# A Nanobody Meets an NTF2 Family Protein

A tryptophan, set on a strand with two arginines close by, marked one side of the site. Beside it ran a helix bearing both charged and nonpolar side chains. This surface belonged to our target, a nuclear transport factor 2 family protein from Pseudonocardiales.

The target sequence was: MSDTRADADTIRALEKQRFCAMRDGDVDVLDALYTDEMCYTHSNATRDTKASLLAKIRDQELRCTDVVHEPEDHVVVIGDTAVATGRVIGTVYVNGIAFKQCNRALAVWTRQGGRWRLIAYQSTPIPPVEGGPDQDDRSRRGTP

The starting binder, a nanobody of 112 residues, was: EVQLVESGGGLVQAGGSLRLSCVASGISLSNSLVAWYRQPPGNERDWVATIFRNWTDYADSVKGRFTVSRDNAKNTLYLQMNSLEPEDTATYYCWDEAGRIWGQGTLVTVSS

Modelled complex:
């Protein structure tokens, strides 16, 4: 007997906190938010586990320095599963090299032990719009 | 079993302050996401503030006026409400993610 609106609000709060923790490099918060089975797919299709992603953030090999804006929060909750979609805009530093991001993101949350935890994340590059070049495969390569 | 009990509501004049409490029993709030909601008369229940670990977030309408906090030793969630406005009039509820439960609510009335 869950209140689906309260669950959706919870996921919105957790998504906001997850992005803030990514920006701040707060591996303790991220550790609490991820399942041990979490699969993180970057916009260039490379993958990290929970352990490898946290190590990259801890060692500053991966840094997110800009605030992420989510103009289209969309959260669907069905039982113990939630899907959040939105836009991720910002800059990611990979080994000191800056990459601009403009992606559509999908995050899957599952409820384990009375807590919502991220089990999967994936993002897809949004090609430039209005006045930009034609959308082609090169513009969809994403960020490492 | 698991219960959340809100208290601290009452009648206050605009510009005034109130501190709400939500005491949990049967569940620990220390590592749970907990939140305050409010239901204005005749309206739906609206999100007000959330605390998870040491992160907090607030609805735009209350930013700068309301502060959520938690005392883990007392298993209690607080909402400090300052600069109250008549639009803050509502029944205030706490919500706990771990139990997926609500308290019974406490009424706050802000007179102009």
């Amino acid at each position: 007997m869950s209140d689906t609106r309260a669950d959706a609000d919870t996921i919105r709060a957790l998504e906001k906190q997850r992005f803030c923790a990514m920006r701040d490099g707060d591996v303790d918060v991220l550790d609490a938010l991820y399942t041990d089975e979490m699969c993180y797919t970057h916009s260039n299709a490379t993958r990290d586990t929970k352990a490898s992603l946290l190590a990259k953030i801890r060692d500053q090999e991966l840094r997110c320095t800009d605030v992420v804006h989510e103009p289209e929060d969309h959260v669907v909750v069905i039982g113990d599963t939630a899907v959040a979609t939105g836009r991720v805009i910002g800059t990611v530093y990979v080994n000191g090299i800056a990459f601009k991001q403009c992606n559509r993101a999908l995050a899957v949350w599952t409820r384990q032990g009375g807590r919502w935890r991220l089990i999967a994340y994936q993002s897809t590059p949004i090609p430039p719009v209005e006045g930009g070049p034609d959308q082609d495969d090169r513009s969809r390569r994403g960020t490492p | 079993e698991v219960q959340l009990v809100e208290s601290g509501g009452g009648l206050v004049q605009a510009g005034g302050s109130l501190r709400l409490s939500c005491v949990a029993s049967g569940i620990s709030l220390s590592n749970s996401l907990v939140a305050w909601y409010r239901q204005p008369p005749g309206n739906e229940r609206d999100w007000v503030a959330t605390i998870f670990r040491n992160w907090t977030d607030y609805a735009d309408s209350v930013k700068g006026r309301f502060t959520v906090s938690r005392d883990n030793a007392k298993n209690t969630l607080y909402l400090q409400m300052n600069s109250l406005e008549p639009e803050d009039t509502a029944t205030y509820y706490c919500w706990d993610e771990a139990g997926r439960i609500w308290g019974q609510g406490t009424l706050v009335t802000v007179s102009s």

Every structure here was computed, and every effect on binding was a judgment drawn from a predicted interface, with nothing measured. Numbering ran sequentially along each chain, without an antibody scheme. All mutations were in the binder, and each variant was compared with the template, the best design up to that point.

## 1. F52S and D57G

The F52S, D57G variant was predicted to lose a great deal of affinity. In CDR2, Phe52 had rested against the target's Leu14, Gln17, Leu33 and Arg115, while Asp57 formed a salt bridge with its Lys16. The binder now adopted another pose, with Ser52 hydrogen-bonded to the target's Glu70 and Gly57 holding nothing steadily. Losing a nonpolar anchor and a charge pair together probably unseated the loop.

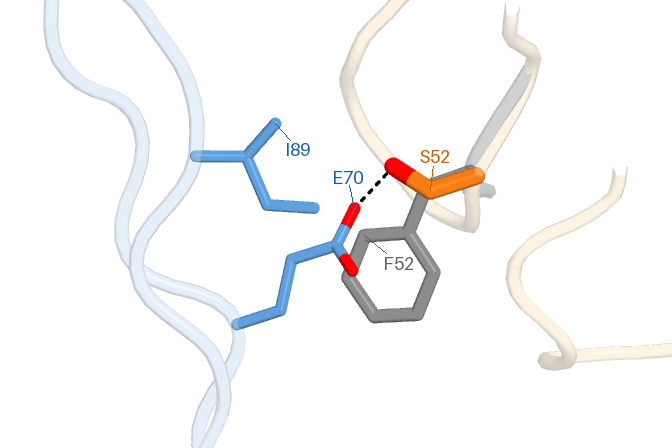
F52S near the target's Glu70 and Ile89, with the old binder laid onto the new pose; old side chains are gray, new ones orange and target residues blue. Each close-up shows one of several predicted models, with close polar atoms joined by dashes; some don't hold up in repeat predictions, and the text doesn't count them.

## 2. N31Y and R100A

Should the binder carry N31Y and R100A, the prediction ran, its affinity would fall. In CDR1, Tyr31 kept the backbone hydrogen bond that Asn31 had made to the target's Arg115. In CDR3, Ala100 gave up arginine's salt bridges to the target's Asp7 and Asp80 and only grazed Met1 and Ser2. That loss seemed the likelier cause, though the mutations were not separated.

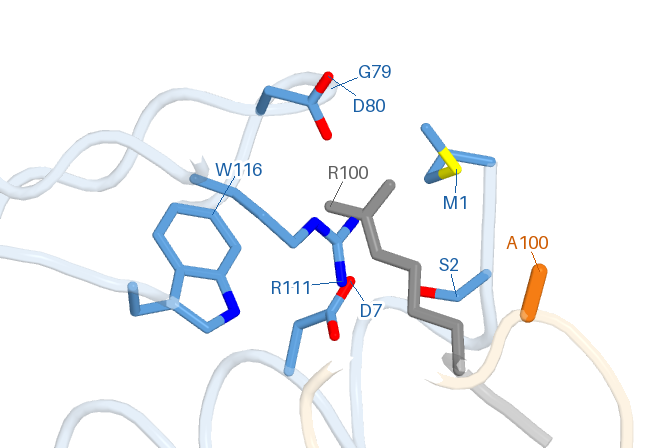
R100A with the target's Met1, Ser2, Asp7, Asp80 and Arg111.

## 3. F52M and R100Y

When F52M and R100Y were modeled, the complex was destabilized. Met52 still reached the target's Leu14 and Gln17, but no longer Leu33 or Arg115. Tyr100 lay against the target's Asp3, Asp7 and Arg111 and hydrogen-bonded to Asp7, without arginine's salt bridges. Either change could have outweighed a new salt bridge from the binder's Glu97 to the target's Arg111.

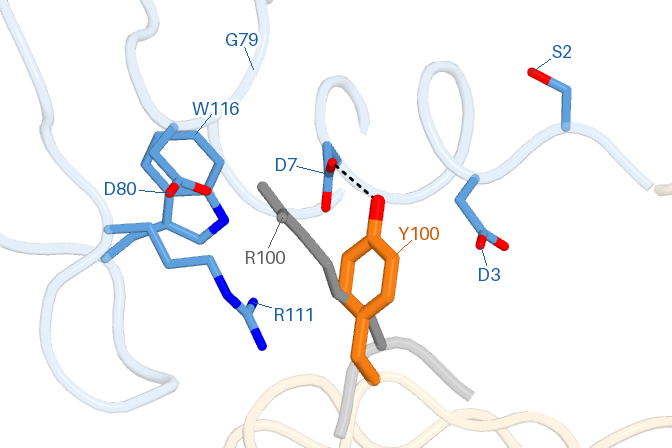
R100Y with the target's Asp3, Asp7, Asp80 and Arg111.

## 4. F52P and D57E

Per the model, F52P with D57E probably left recognition of the target intact. Pro52 retained contact with the target's Leu14 and Gln17, while Glu57 traded aspartate's salt bridge for packing against its Ala13 and Lys16. The binder's Trp47 also came to touch the target's Asp9. An aromatic ring at 52 thus appeared dispensable in this combination, but with no gain, the starting design remained the template.

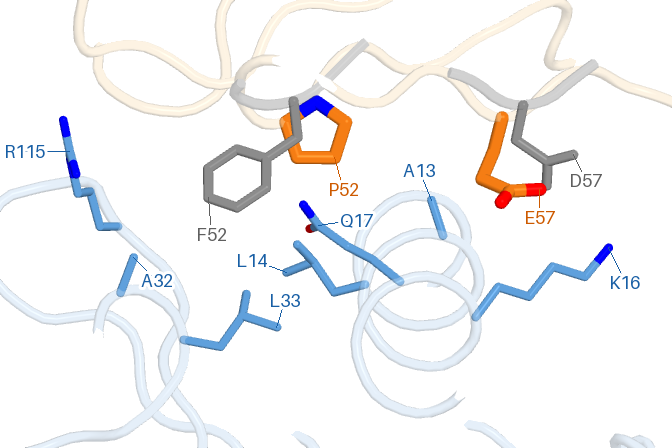
F52P and D57E with the target's Ala13, Leu14, Lys16, Gln17 and Leu33.

## 5. N31S and E97L

The N31S, E97L variant lost much of its predicted affinity, and could not be placed on the target with confidence. Asn31 had bonded through the backbone to the target's Arg115. Glu97, in CDR3, had packed against the target's Thr10 and Trp116 and made hydrogen bonds with Arg111 and Trp116. Leucine's side chain offered neither charge nor hydrogen bonding, which made it the stronger suspect.

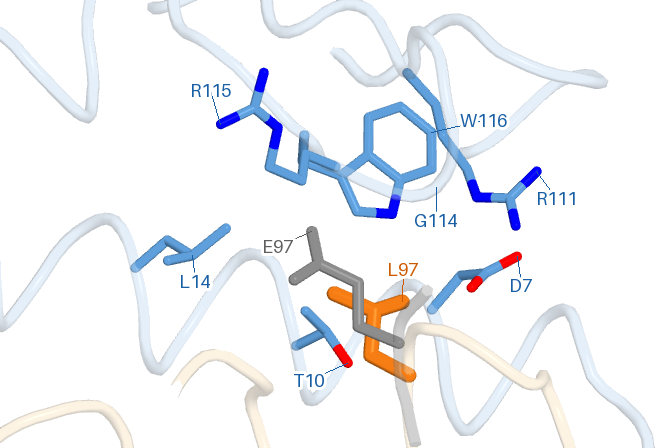
E97L with the target's Asp7, Thr10, Arg111 and Trp116.

## 6. E97D

With E97D in the binder, its affinity was expected to rise. Shorter by one methylene, Asp97 let go of the target's Thr10 and Trp116, kept the backbone hydrogen bond to Arg111 and added a salt bridge to that arginine. The shorter reach apparently placed the carboxylate well enough to offset the like charge of the target's Asp7. The binder's Tyr37 and Trp95 also gained contacts with the target's Met1 and Asp3, respectively, although Arg100 lost its bridge to the target's Asp80. This variant became the template.

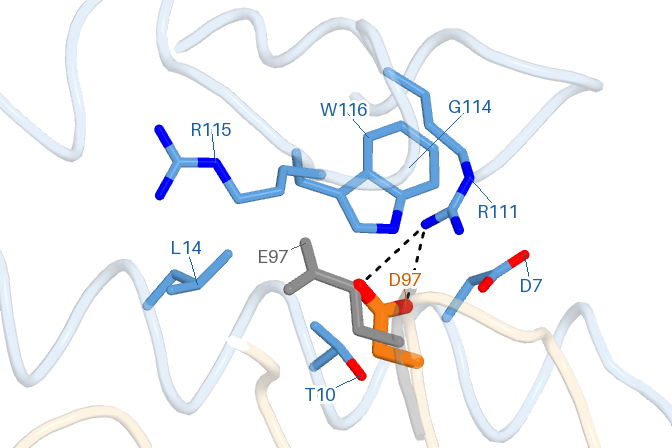
E97D with the target's Asp7, Thr10, Arg111 and Trp116.

## 7. R53N

When R53N was modeled, the stability of the complex was essentially unaffected. Arg53, in CDR2, had sat close to the target's Arg115, one positive charge beside another. Asn53 removed that pairing but found no steady partner, so relieving the repulsion seemed worth little by itself. The template kept its arginine.

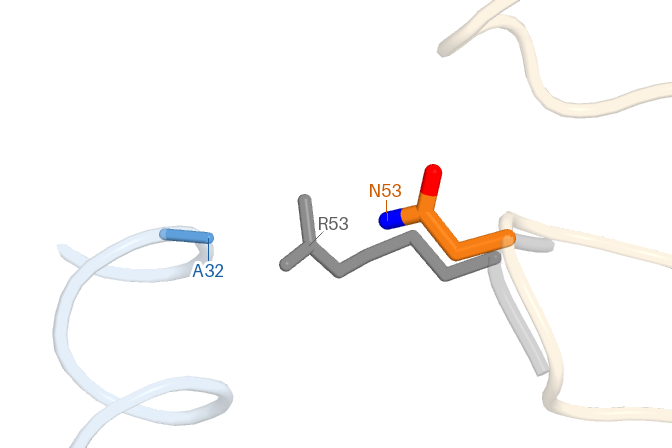
R53N with the target's Ala32.

## 8. L33Q

According to the model, L33Q probably impaired recognition. The binder's Leu33, in CDR1, had packed against Thr10 and Leu14 on the target's helix. Gln33 kept that packing and even added a hydrogen bond to the backbone of Thr10. The bond presumably failed to repay the cost of taking a polar amide out of water and setting it against a leucine.

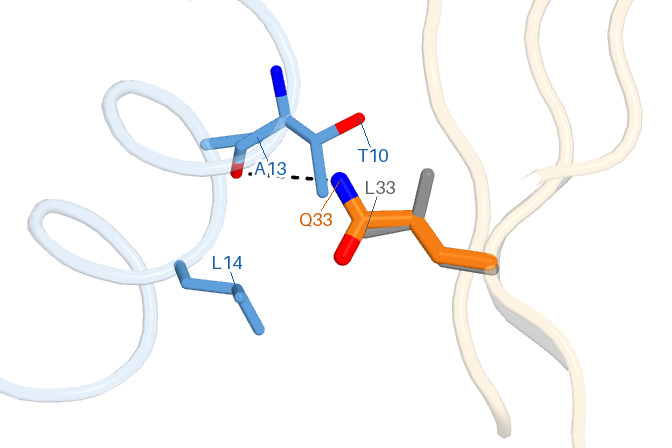
L33Q with the target's Thr10, Ala13 and Leu14.

## 9. F52L and A98V

The F52L, A98V variant lost affinity in the prediction. Leu52 only brushed the target's Leu14 and Gln17, where phenylalanine had made firm contact. In CDR3, Val98 leaned on the target's Arg115 but lacked alanine's backbone hydrogen bond to Arg111. Looser packing, a lost bond or both could have been responsible.

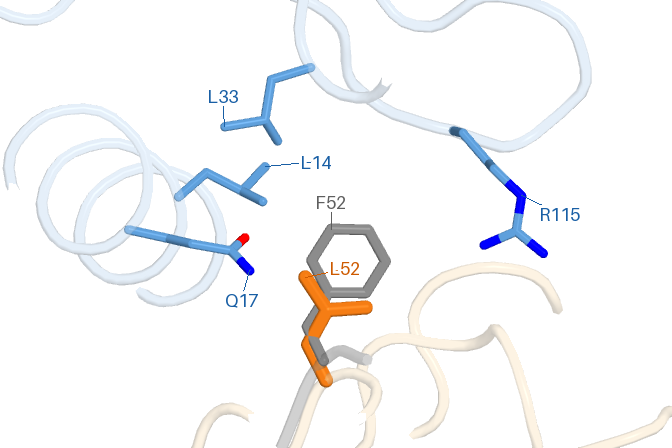
F52L with the target's Leu14, Gln17, Leu33 and Arg115.

## 10. D97W

Should the binder carry D97W, the model indicated, its affinity would fall steeply. No reliable pose emerged, so there were no new contacts to inspect. Aspartate had paired with the target's Arg111, and a bulky, neutral indole could not replace that salt bridge and may also have crowded the site.

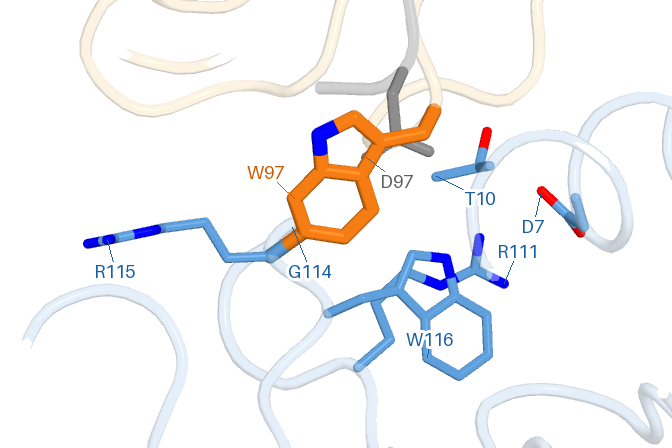
D97W with the target's Asp7, Thr10, Arg111 and Trp116.

## 11. R53L and W55F

When R53L and W55F were modeled together, the complex was stabilized. Leu53 removed the positive charge near the target's Arg115 and lightly touched its Gln17 and Ala32. Phe55, also in CDR2, kept tryptophan's packing on the target's Lys16 and Gln17 but released Ala13. Meanwhile the binder's Phe52 reached the target's Leu33, and Trp47 met the target's Asp9.

Since R53N had achieved little, charge removal alone was an unlikely explanation. The loop may have seated better overall, though neither mutation could take sole credit. Both joined E97D in the template.

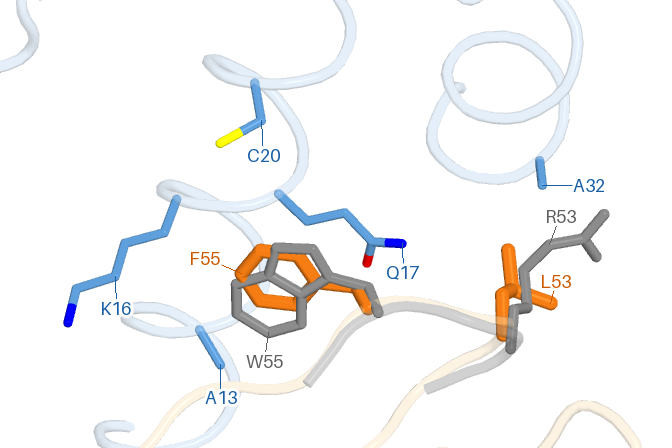
W55F and R53L with the target's Ala13, Lys16, Gln17, Cys20 and Ala32.

## 12. T50W and D97V

Per the model, T50W with D97V probably impaired recognition severely, leaving no trustworthy pose. Thr50, in CDR2, had rested on the target's Ala13, and tryptophan added considerable bulk there. Valine removed the charge that paired with the target's Arg111, and the result echoed the earlier nonpolar replacements at 97.

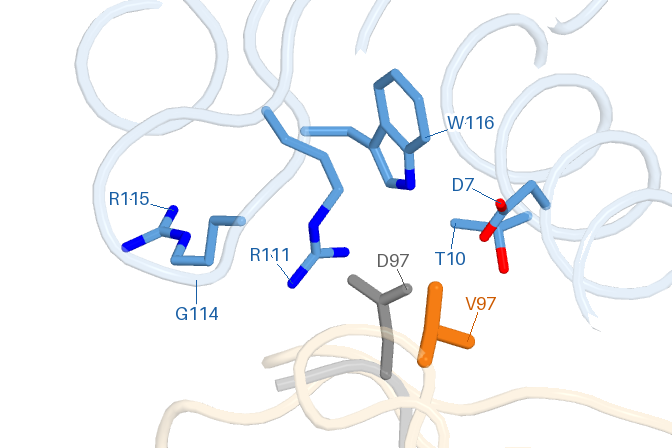
D97V, with the variant laid onto the earlier design's pose, beside the target's Asp7, Arg111 and Trp116.

## 13. R100Q

The R100Q variant was predicted to keep its affinity. In this template, Arg100 bridged to the target's Asp3 and Asp7 but also lay against its like-charged Arg111. Gln100 hydrogen-bonded to Asp7 and still packed on Arg111. Lost attraction and relieved repulsion may have roughly canceled, and the template stayed as it was.

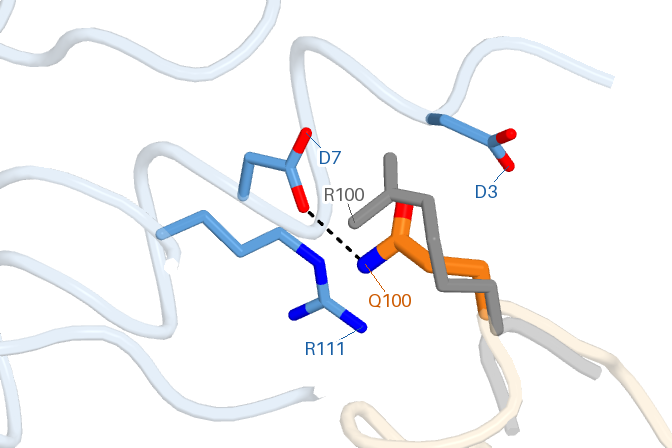
R100Q with the target's Asp3, Asp7 and Arg111.

## 14. N31S

With N31S in the binder, its affinity was expected to hold steady. By now Asn31 made only glancing contact with the target's Arg115, and serine did the same. The mutation was not kept, but its neutrality, albeit on a later template, pointed further toward E97L as the trouble in variant 5.

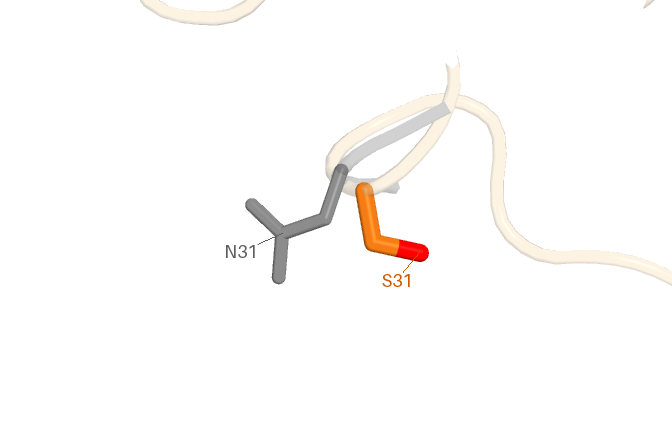
N31S, with no target residue close enough to be drawn.

## 15. T50W and L53T

When T50W and L53T were modeled, the complex was destabilized. Trp50 packed on the target's Ala13, as threonine had, and Thr53 replaced leucine's light contacts with a hydrogen bond to the target's Gln17. The binder's Trp47, however, lost contact with the target's Asp9, perhaps displaced by the added bulk. Because a pose survived with Trp50, D97V looked the larger liability in variant 12.

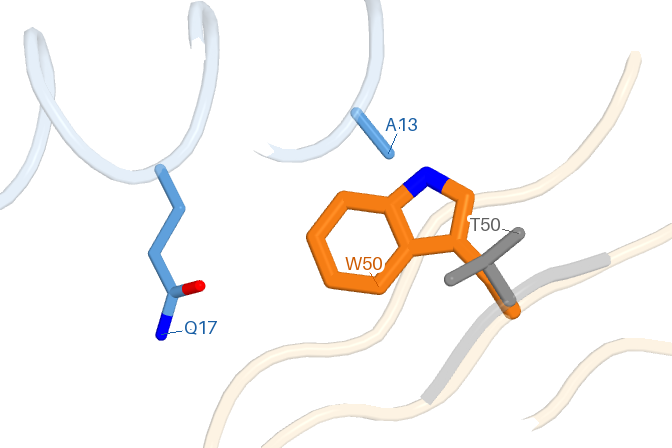
T50W with the target's Ala13 and Gln17.

## 16. F55W and D97Q

In the model, F55W with D97Q probably weakened recognition. Trp55 regained the target's Ala13, while the binder's Thr50 lost it. Gln97 packed on the target's Thr10 and Trp116 and made hydrogen bonds with Arg111 and Gly114, but could form no salt bridge. Polarity may have preserved the pose without replacing the charge, although undoing W55F could also have contributed.

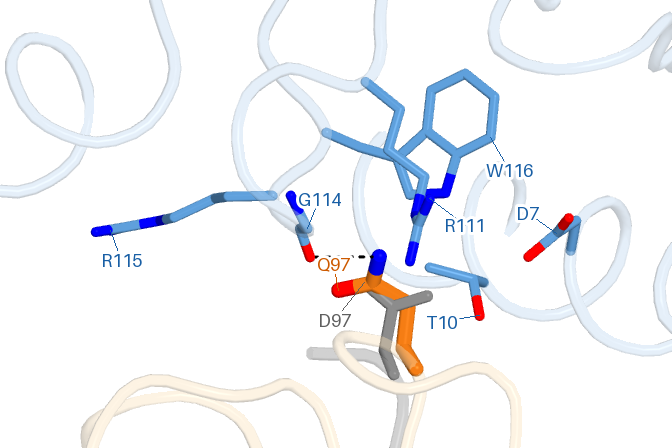
D97Q with the target's Thr10, Arg111, Gly114 and Trp116.

## 17. L53M and D97H

The L53M, D97H variant suffered a large predicted loss of affinity. Met53 shifted from the target's Gln17 and Ala32 to its Val29. His97 packed on the target's Thr10 and Trp116 and kept the backbone hydrogen bond to Arg111, but the salt bridge was gone. That loss fitted the other results at 97, though the contacts did not explain why this pair fared so much worse than the previous one.

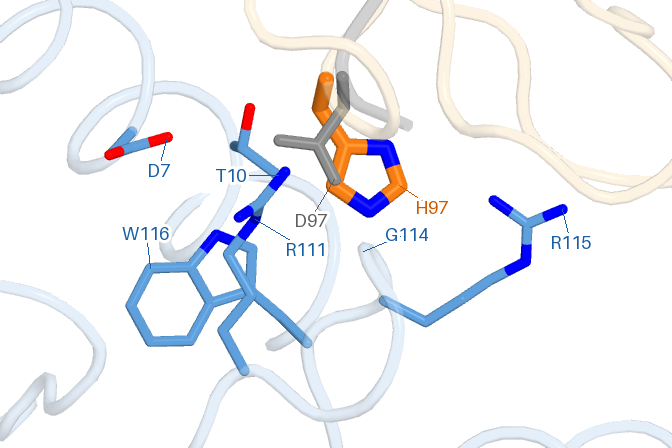
D97H with the target's Asp7, Thr10, Arg111 and Trp116.

## 18. D97Y

Should the binder carry D97Y, the prediction held, its affinity would drop sharply. As with tryptophan, no dependable pose was found. Tyrosine's hydroxyl was apparently no substitute for a compact carboxylate beside the target's Arg111.

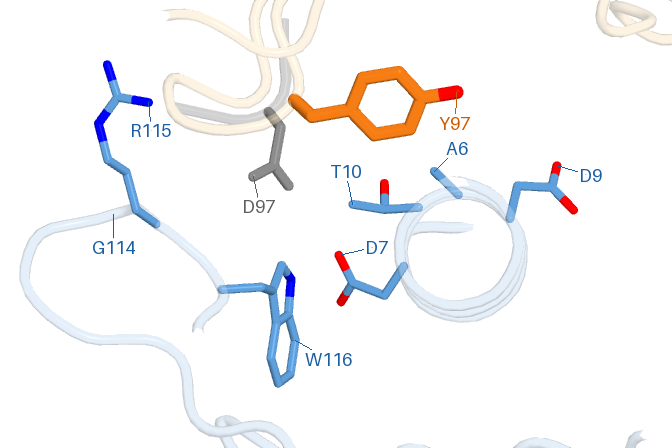
D97Y with the target's Asp7, Thr10, Arg115 and Trp116.

## What the target wanted

The best design was variant 11, which carried R53L, W55F and E97D. It had a confidently modeled interface and was predicted to bind far better than the starting nanobody.

Its sequence was: EVQLVESGGGLVQAGGSLRLSCVASGISLSNSLVAWYRQPPGNERDWVATIFLNFTDYADSVKGRFTVSRDNAKNTLYLQMNSLEPEDTATYYCWDDAGRIWGQGTLVTVSS

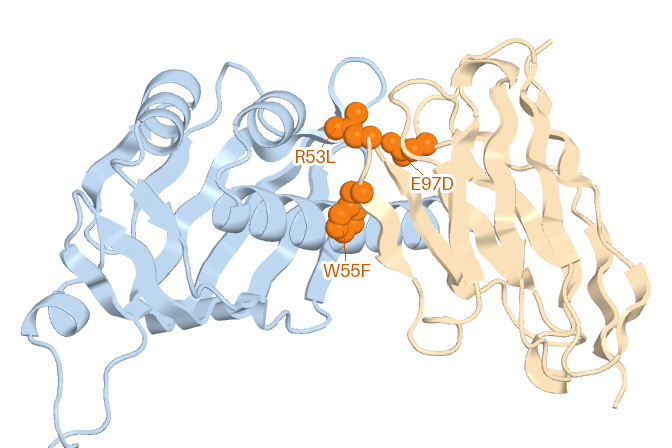
The whole final complex, with the target pale blue, the binder pale orange and side chains that differ from the start as orange spheres.

Above all, the predictions favored a short acid at binder position 97, paired with the target's Arg111. Aspartate outdid glutamate, and every variant with a neutral residue there lost ground, most heavily those with nonpolar or aromatic side chains. At 100, they accepted arginine or glutamine facing the target's Asp7, while alanine and tyrosine appeared only in poorer pairs.

Along the target's helix, the predictions favored nonpolar cover for Leu14 from the binder's Leu33 and Phe52, with proline tolerated at 52 alongside Glu57. They favored Leu53 and Phe55 as a pair near the target's Gln17, and retained an acid at 57 beside its Lys16. Binder position 31 took asparagine or serine equally well.

The framework supplied further modeled contacts, none tested by mutation: the binder's Tyr37 and Trp47 met the target's Asp9, Glu44 paired with its Arg5, and Trp102 joined CDR3's Trp95 against its Asp3 and Ala6.

The predictions argued against removing the acid at 97, stripping 52 and 57 together, putting a polar amide at 33 and, less certainly, enlarging 50. On this surface, an added hydrogen bond did not by itself make a better design.